Engineer: The target is elongation factor 1-beta from a Candidatus Bathyarchaeota archaeon: MRILGGICMGRVMATIRVFPSTTEEDLNLLVESIDAKLPSEARLYTYRREPIAFGIEALILEVIVPEETMGEVLDRVEEAIRSVEGVSEVEVILTRRV

The starting binder is a nanobody, numbered sequentially along its chain: QVQLVESGGGSVQAGGSLRLSCAASGSISSFNVMGWFRQAPGKEREGVAALGTILGDTYYANSVKGRFTVSLDNAKNTVYLQMNSLKPEDTALYYCAANKRAVSIDYWTSNYEYWGQGTQVTVSA

Co-folded model of the target and the binder:
């Protein structure tokens, strides 16, 4: 946690599930497209794949955002991800201070 | 300009241990992830272990879980790979790698931005 002028300037890690509208072989391109569209306040930290059913995988993204503006920034993150061709659904699973 | 230099490789009998080091000449704080990869003769390069530099979180390939430990010394700008209970199957050229952008932690990609030249590990039966 970083402190500036008596104000606690924290960071939040948001775990975001992204359901692709296509098969799993597009996931690397999808991540590149998502990363390119994220607002400047957000940082894609790591990602992984989550099997859901036969032949279907979701992306699990770990995205860092400022705590103070978390609500506004996460809304813009979700909008950005949904704007990417090949994304079907987006859901924020959890958030945690980091 | 970032350079990664691996050291600590060598020959050891099965069941033995080695510790690899990866010294970075540039600032480690600029990377998201540092990792270790290996390539055995006739095989594709594969991911071994990775460390997220922001949180210190660690990730391992299934074949090395419980035997290998990756760690970071910020003061020395160095990432380590402690390899215990070594098996002949661990014989490979080991590479240190680093990336400023996000990487997959479960599908080990080989498209990291920066790579060392490698250090040989040989495990005899």
């Amino acid at each position: 946690m970083r402190i500036l002028g008596g104000i606690c300037m924290g960071r939040v890690m948001a775990t975001i599930r992204v359901f692709p509208s296509t098969t799993e072989e597009d996931l690397n391109l999808l991540v590149e497209s998502i990363d390119a569209k994220l607002p400047s306040e957000a940082r894609l930290y790591t990602y992984r794949r989550e099997p859901i059913a036969f032949g279907i995988e979701a992306l699990i993204l770990e995205v860092i955002v400022p705590e103070e503006t978390m609500g506004e920034v996460l809304d813009r993150v979700e909008e950005a991800i949904r704007s990417v061709e090949g994304v079907s659904e987006v859901e924020v699973i959890l958030t945690r201070r980091v | 300009q970032v350079q990664l230099v691996e050291s600590g490789g060598g020959s050891v009998q099965a069941g033995g241990s080695l510790r690899l080091s990866c010294a970075a000449s540039g600032s480690i704080s600029s990377f998201n992830v540092m990792g270790w990869f290996r390539q055995a003769p006739g095989k594709e390069r594969e991911g071994v272990a990775a460390l997220g530099t922001i949180l210190g979180d660690t990730y391992y390939a299934n074949s090395v879980k419980g035997r290998f430990t990756v760690s970071l010394d910020n003061a020395k700008n160095t990432v380590y790979l402690q390899m215990n209970s070594l098996k002949p199957e661990d014989t490979a050229l080991y590479y240190c790698a680093a990336n400023k952008r996000a990487v997959s932690i479960d599908y080990w990609t080989s498209n990291y931005e920066y790579w060392g030249q490698g250090t040989q590990v040989t495990v005899s039966a």

Where do they meet?

Analyst: Mainly along the target's strand from Arg43 to Arg49, where Tyr45 and Tyr47 lie among arginines. The binder's CDR1 meets the Arg43 end, CDR2 gathers around Tyr45, and CDR3 runs alongside toward Arg49. All structures and binding effects here are computed, not measured.

Engineer: Would Asn32Trp in CDR1 with Leu55Val in CDR2 make a stronger or weaker candidate?

Analyst: Far weaker, the prediction says. Asn32 hydrogen-bonds to the target's Arg43 and Leu44 backbone, while Leu55 rests against its Met13, Tyr45 and Val98. The variant has no reliable placement, so the new contacts are unknown and neither substitution can be singled out.

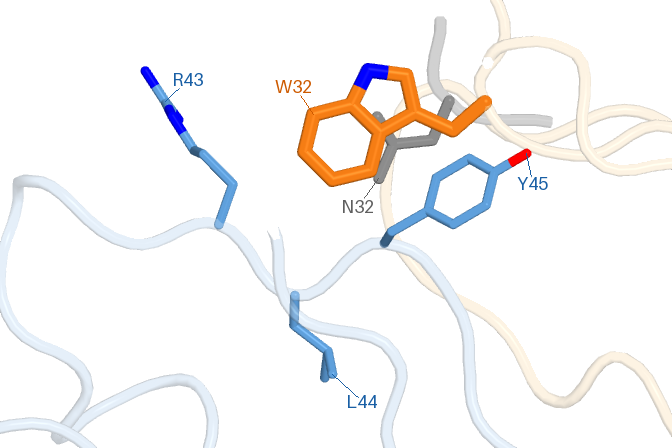
Asn32Trp near target Arg43, Leu44 and Tyr45, with the old side chain gray, the new one orange and target residues blue. Here and below, any dashes link polar atoms that lie close in one sampled model; the description keeps to bonds found in a majority of the models.

Engineer: Could Gly52Ser in CDR2 cost the binder some grip?

Analyst: Yes, the predicted grip loosens. Serine presses against target Tyr45, which glycine only grazes, but binder Asp57 loses its hydrogen bond to that tyrosine, and two CDR3 residues lose packing. Even a small side chain may disturb the fit here.

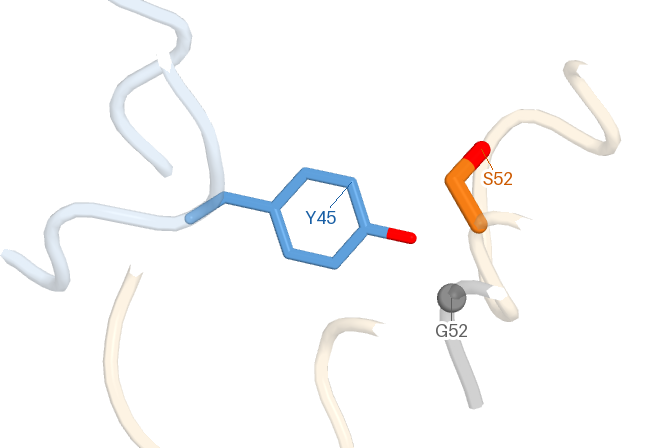
Gly52Ser beside target Tyr45.

Engineer: Is Tyr107Pro in CDR3 an upgrade?

Analyst: No, a predicted downgrade. The tyrosine's contact with target Arg49 disappears, and neighboring Asp106 loses its hold on target Arg48 and the Arg49 backbone. Proline's rigid ring probably bends this stretch unfavorably.

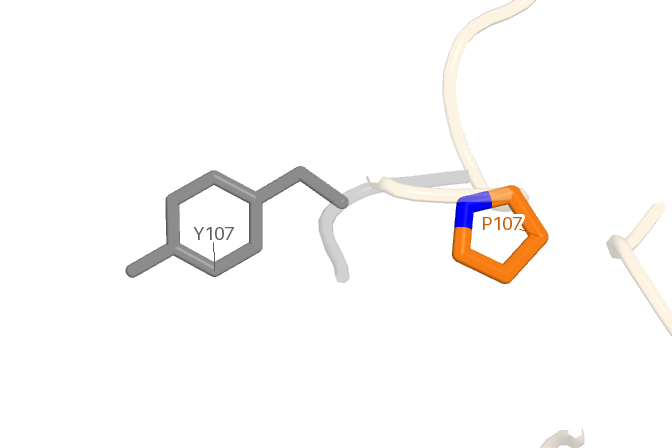
Tyr107Pro, with the old binder overlaid on the new pose and no target residue near enough to draw.

Engineer: How does binding shift, if at all, with Tyr59Asp in CDR2 and Asp106Tyr in CDR3?

Analyst: It shifts downward in the model. Position 59 makes no lasting contact either way. Tyr106 still lies against target Arg48 but drops the bond to the Arg49 backbone. Binder Ser104 gains a bond to target Tyr47's backbone, while Val103 loses one. Removing an acid beside arginines may hurt, though either substitution could contribute.

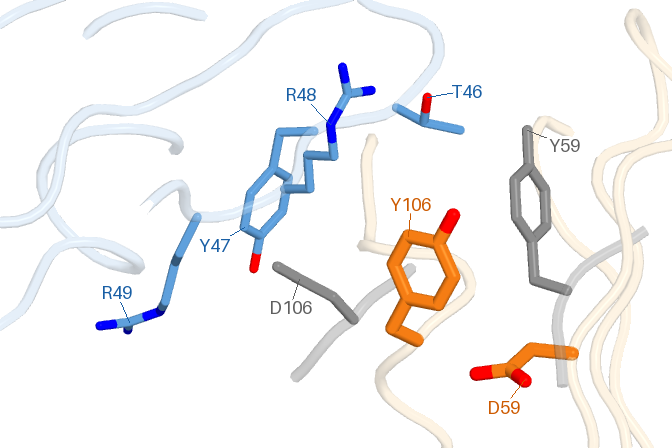
Asp106Tyr and Tyr59Asp, with target Thr46, Tyr47, Arg48 and Arg49.

Engineer: Does Lys100Ser with Tyr107Asp, both in CDR3, outperform the starting binder?

Analyst: Yes, by a large predicted margin, and it becomes the working design. The contacts don't explain it: position 100 has no stable contact before or after, and Asp107 gives up the tyrosine's packing on target Arg49. Both substitutions make the binder more negative, which plausibly suits an arginine-rich site.

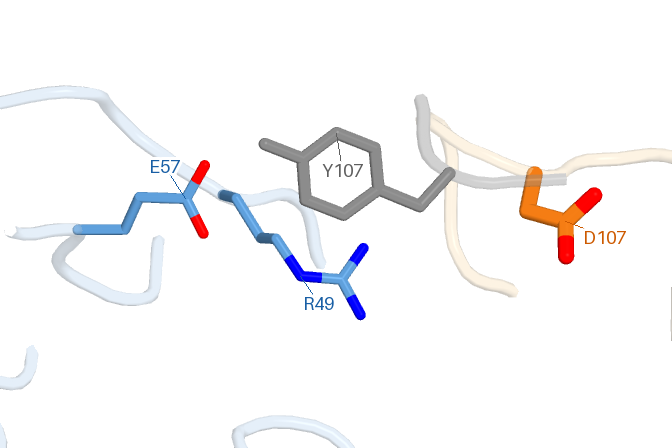
Tyr107Asp, with target Arg49 and Glu57.

Engineer: Would adding Phe31Asp in CDR1 and Leu55Tyr in CDR2 strengthen or weaken it?

Analyst: It is expected to weaken greatly. Binder residues 29 and 31 both lose backbone hydrogen bonds to target Arg43. Tyr55 keeps leucine's packing partners but not its backbone bond to target Tyr45. New salt bridges, from binder Arg101 to target Asp35 and binder Asp107 to target Arg49, don't compensate. Extra negative charge is evidently no guarantee.

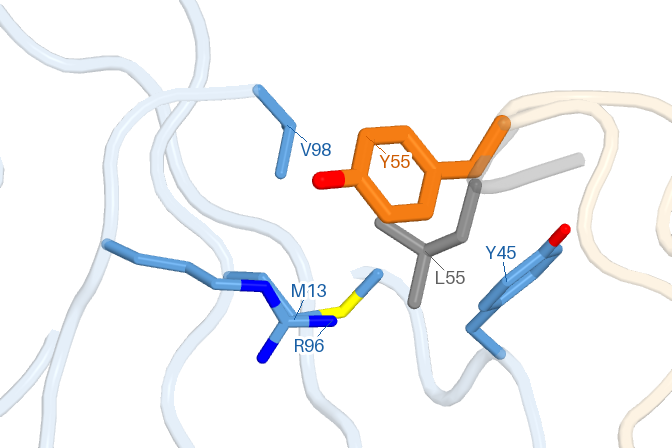
Leu55Tyr among target Met13, Tyr45, Arg96 and Val98.

Engineer: Could Asn32Ala in CDR1 with Thr53Tyr in CDR2 loosen the grip?

Analyst: Yes, it loosens in the prediction. Alanine still touches target Tyr45 but loses asparagine's hydrogen bonds to Arg43 and the Leu44 and Tyr45 backbone. Position 53 only brushes that tyrosine either way. The missing amide is the likelier cause, though it isn't tested alone.

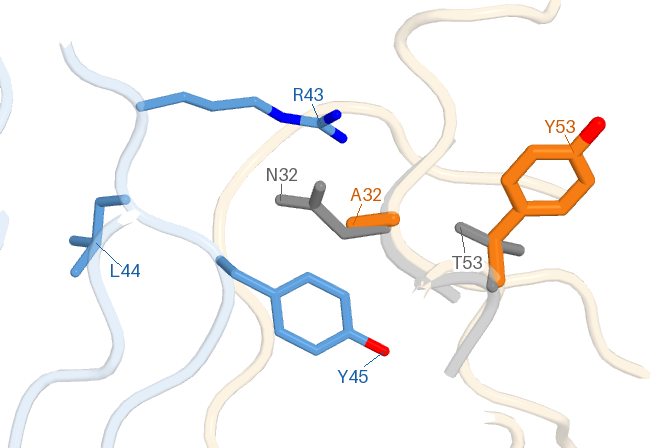
Asn32Ala and Thr53Tyr near target Arg43, Leu44 and Tyr45.

Engineer: Is Ser30Thr in CDR1 with Ala102Thr in CDR3 an upgrade?

Analyst: No, a computed downgrade. Position 30 stays at the fringe of target Arg43. Thr102 keeps alanine's packing against target Leu44 and Tyr47 and adds a hydrogen bond to the Tyr45 backbone. The contacts leave the decline unexplained, though a branched side chain might fit poorly there.

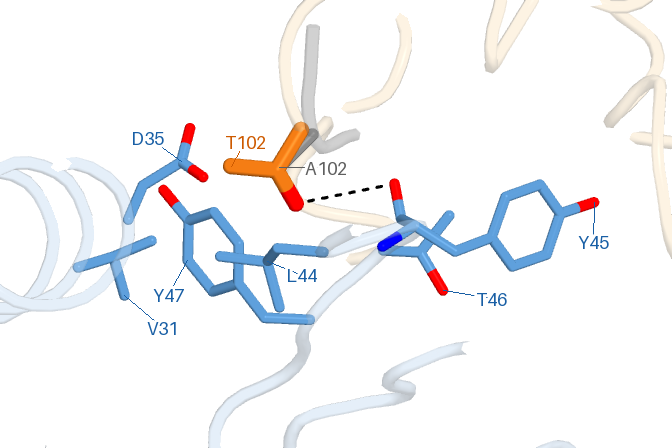
Ala102Thr, with target Val31, Asp35 and Leu44 through Tyr47.

Engineer: Which way does binding shift with Ser104Asp in CDR3?

Analyst: Upward, as modelled, so this becomes the working design. Like serine, aspartate sits against target Tyr47, but its carboxylate also forms a salt bridge with Arg49. Binder Val103 gains packing on target Thr46 too. This lone substitution suggests the value of an acid placed within reach of an arginine.

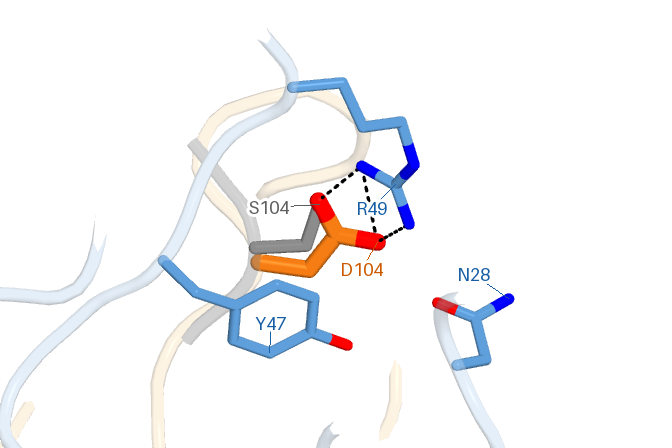
Ser104Asp, with target Asn28, Tyr47 and Arg49.

Engineer: Does Arg101Lys in CDR3 outperform the working design?

Analyst: No, they are predicted to perform alike, so arginine stays. Both side chains are positive, and both have only glancing contact with target Tyr45.

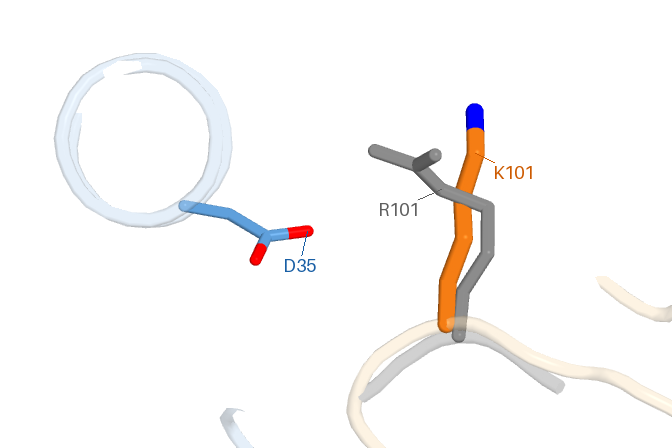
Arg101Lys near target Asp35.

Engineer: Would Glu113Gln in CDR3 give a stronger or weaker candidate?

Analyst: Neither; it looks equivalent in the model and isn't kept. Neither residue engages the target consistently, so this charge seems too remote to matter.

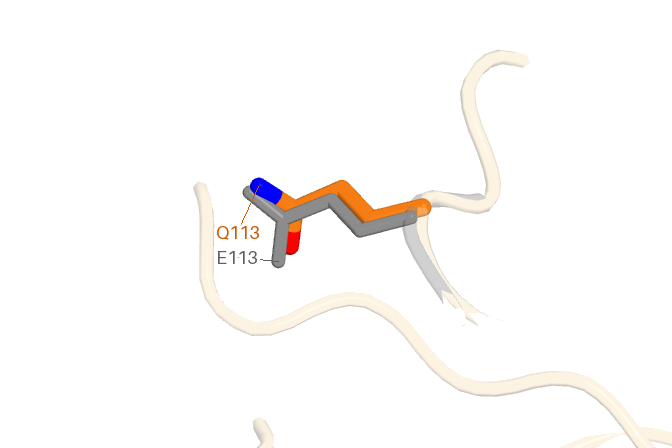
Glu113Gln, with no target residue close enough to show.

Engineer: Could Val103Pro with Asp104Ser, both in CDR3, cost some grip?

Analyst: Yes, the computed grip slackens. Val103 pairs backbone to backbone with target Tyr45 and Tyr47, whereas proline, lacking an amide hydrogen, keeps only the Tyr47 bond. Binder positions 104 and 106 both lose salt bridges to target Arg49. The reversal at 104 probably hurts, so proline's share is uncertain.

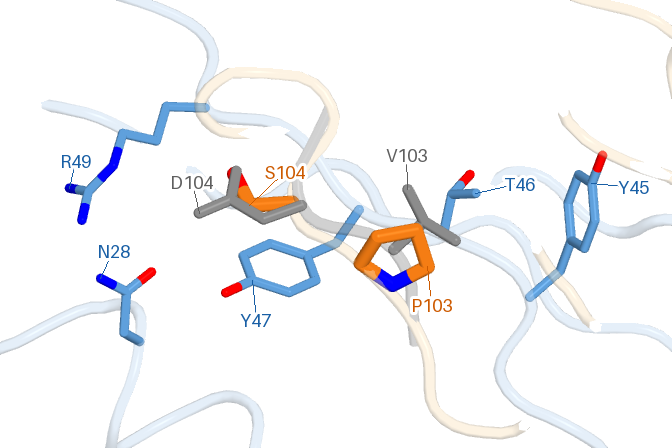
Val103Pro and Asp104Ser, with target Asn28, Tyr45, Thr46, Tyr47 and Arg49.

Engineer: Is Ser29Tyr in CDR1 an upgrade?

Analyst: No, more of a predicted sidegrade, and serine stays. Both residues hydrogen-bond to target Arg43 through their backbone, which presumably makes the side chain unimportant.

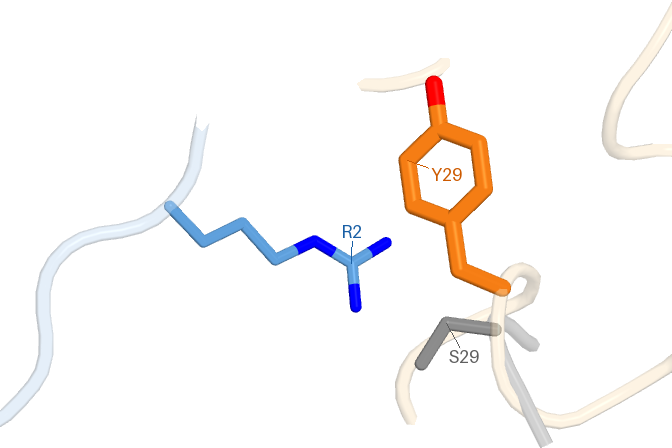
Ser29Tyr, with target Arg2.

Engineer: How does binding respond to Leu55Val in CDR2 with Asp106Asn in CDR3?

Analyst: It is predicted to shift downward. The shorter valine keeps its contacts with target Tyr45 and Val98 but no longer reaches Met13. Asparagine preserves the packing on target Arg48 and the bond to the Arg49 backbone but, being neutral, loses the salt bridge. Either loss could matter.

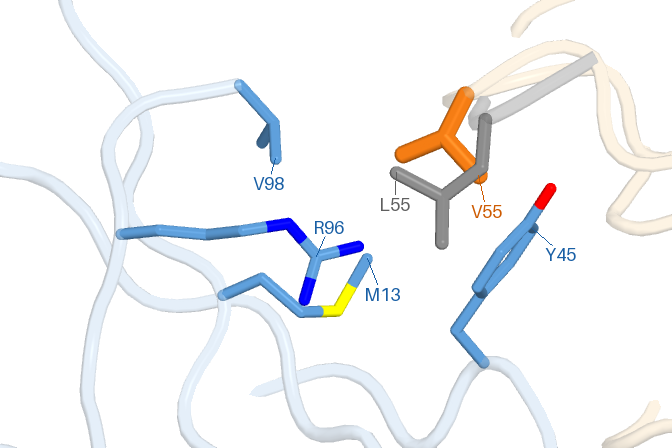
Leu55Val among target Met13, Tyr45, Arg96 and Val98.

Engineer: Does Val33Ala in CDR1 with Val103Ile in CDR3 beat the working design?

Analyst: Yes, it outperforms in the prediction and takes over. Isoleucine keeps both backbone bonds and the packing on target Thr46, and now leans on Tyr45 too. Target Tyr47 gains hydrogen bonds from binder Asp104 and Asn111, plus packing from Ile105. Position 33 has no sustained contact either way, but alanine might help the loops settle, so the credit stays with the pair.

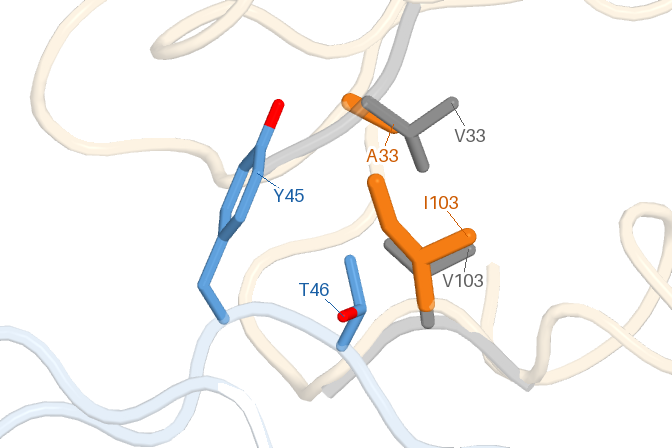
Val103Ile and Val33Ala, with target Tyr45 and Thr46.

Engineer: Would Ile54Leu in CDR2 with Thr109Ser in CDR3 be stronger or weaker?

Analyst: Neither, by the prediction, so both are left out. Leucine still packs against target Tyr45 and Ile64, but loses the Arg11 contact and the backbone bond to Tyr45. Binder Asp57 gains packing on that tyrosine, perhaps compensating. Position 109 forms no persistent contact with either side chain.

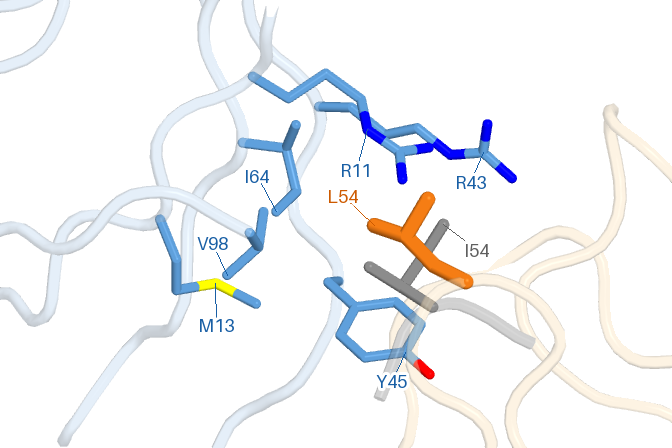
Ile54Leu, with target Arg11, Met13, Arg43, Tyr45, Ile64 and Val98.

Engineer: Could Ser30Val in CDR1 weaken the grip?

Analyst: No, the modelled grip stays about as before, and serine remains. Either residue only skims target Arg43, so little seems to depend on the hydroxyl.

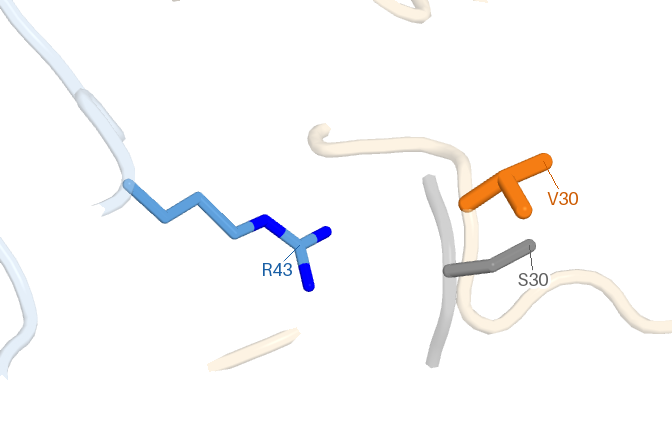
Ser30Val beside target Arg43.

Engineer: Which design comes out best overall?

Analyst: The one carrying Val33Ala, Lys100Ser, Val103Ile, Ser104Asp and Tyr107Asp. It is predicted to bind far better than the start, with a confidently modelled interface: QVQLVESGGGSVQAGGSLRLSCAASGSISSFNAMGWFRQAPGKEREGVAALGTILGDTYYANSVKGRFTVSLDNAKNTVYLQMNSLKPEDTALYYCAANSRAIDIDDWTSNYEYWGQGTQVTVSA

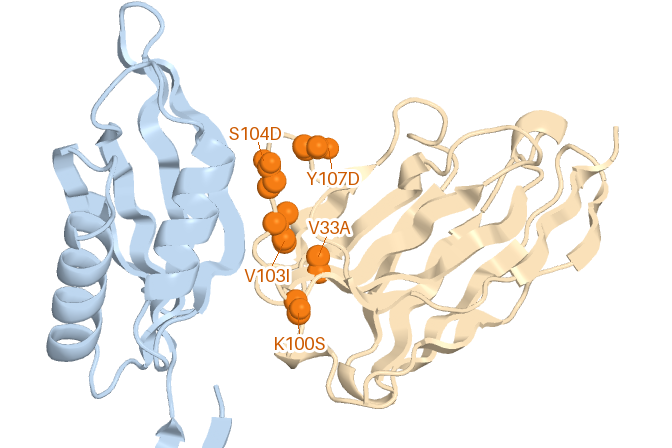
The final complex, with the target pale blue, the binder pale orange and the side chains that differ from the start as orange spheres.

Engineer: What does this target want from a binder?

Analyst: The predictions favor a CDR3 that pairs with the target's strand through the backbones of binder positions 103 and 105, with isoleucines packing along Tyr45 to Arg48. They favor aspartates at binder positions 104 and 106 to meet target Arg49. Ser100 with Asp107 gives a large predicted gain, possibly through overall charge.

Around target Arg43 and Tyr45, they favor keeping the binder's Phe31, the hydrogen bonds of Asn32 and Asp57, an aliphatic residue at 54, and a leucine at 55 that reaches target Met13. Small residues look preferable at binder positions 52 and 102, while 29, 30, 101 and 113 tolerate the single substitutions tried.

They argue against proline in CDR3's contacting stretch, removing the acids facing target Arg49, and large aromatics at binder positions 32 or 55, although much of that evidence comes from paired substitutions. An added contact alone is a poor guide, since several designs gain one and still fall in predicted binding.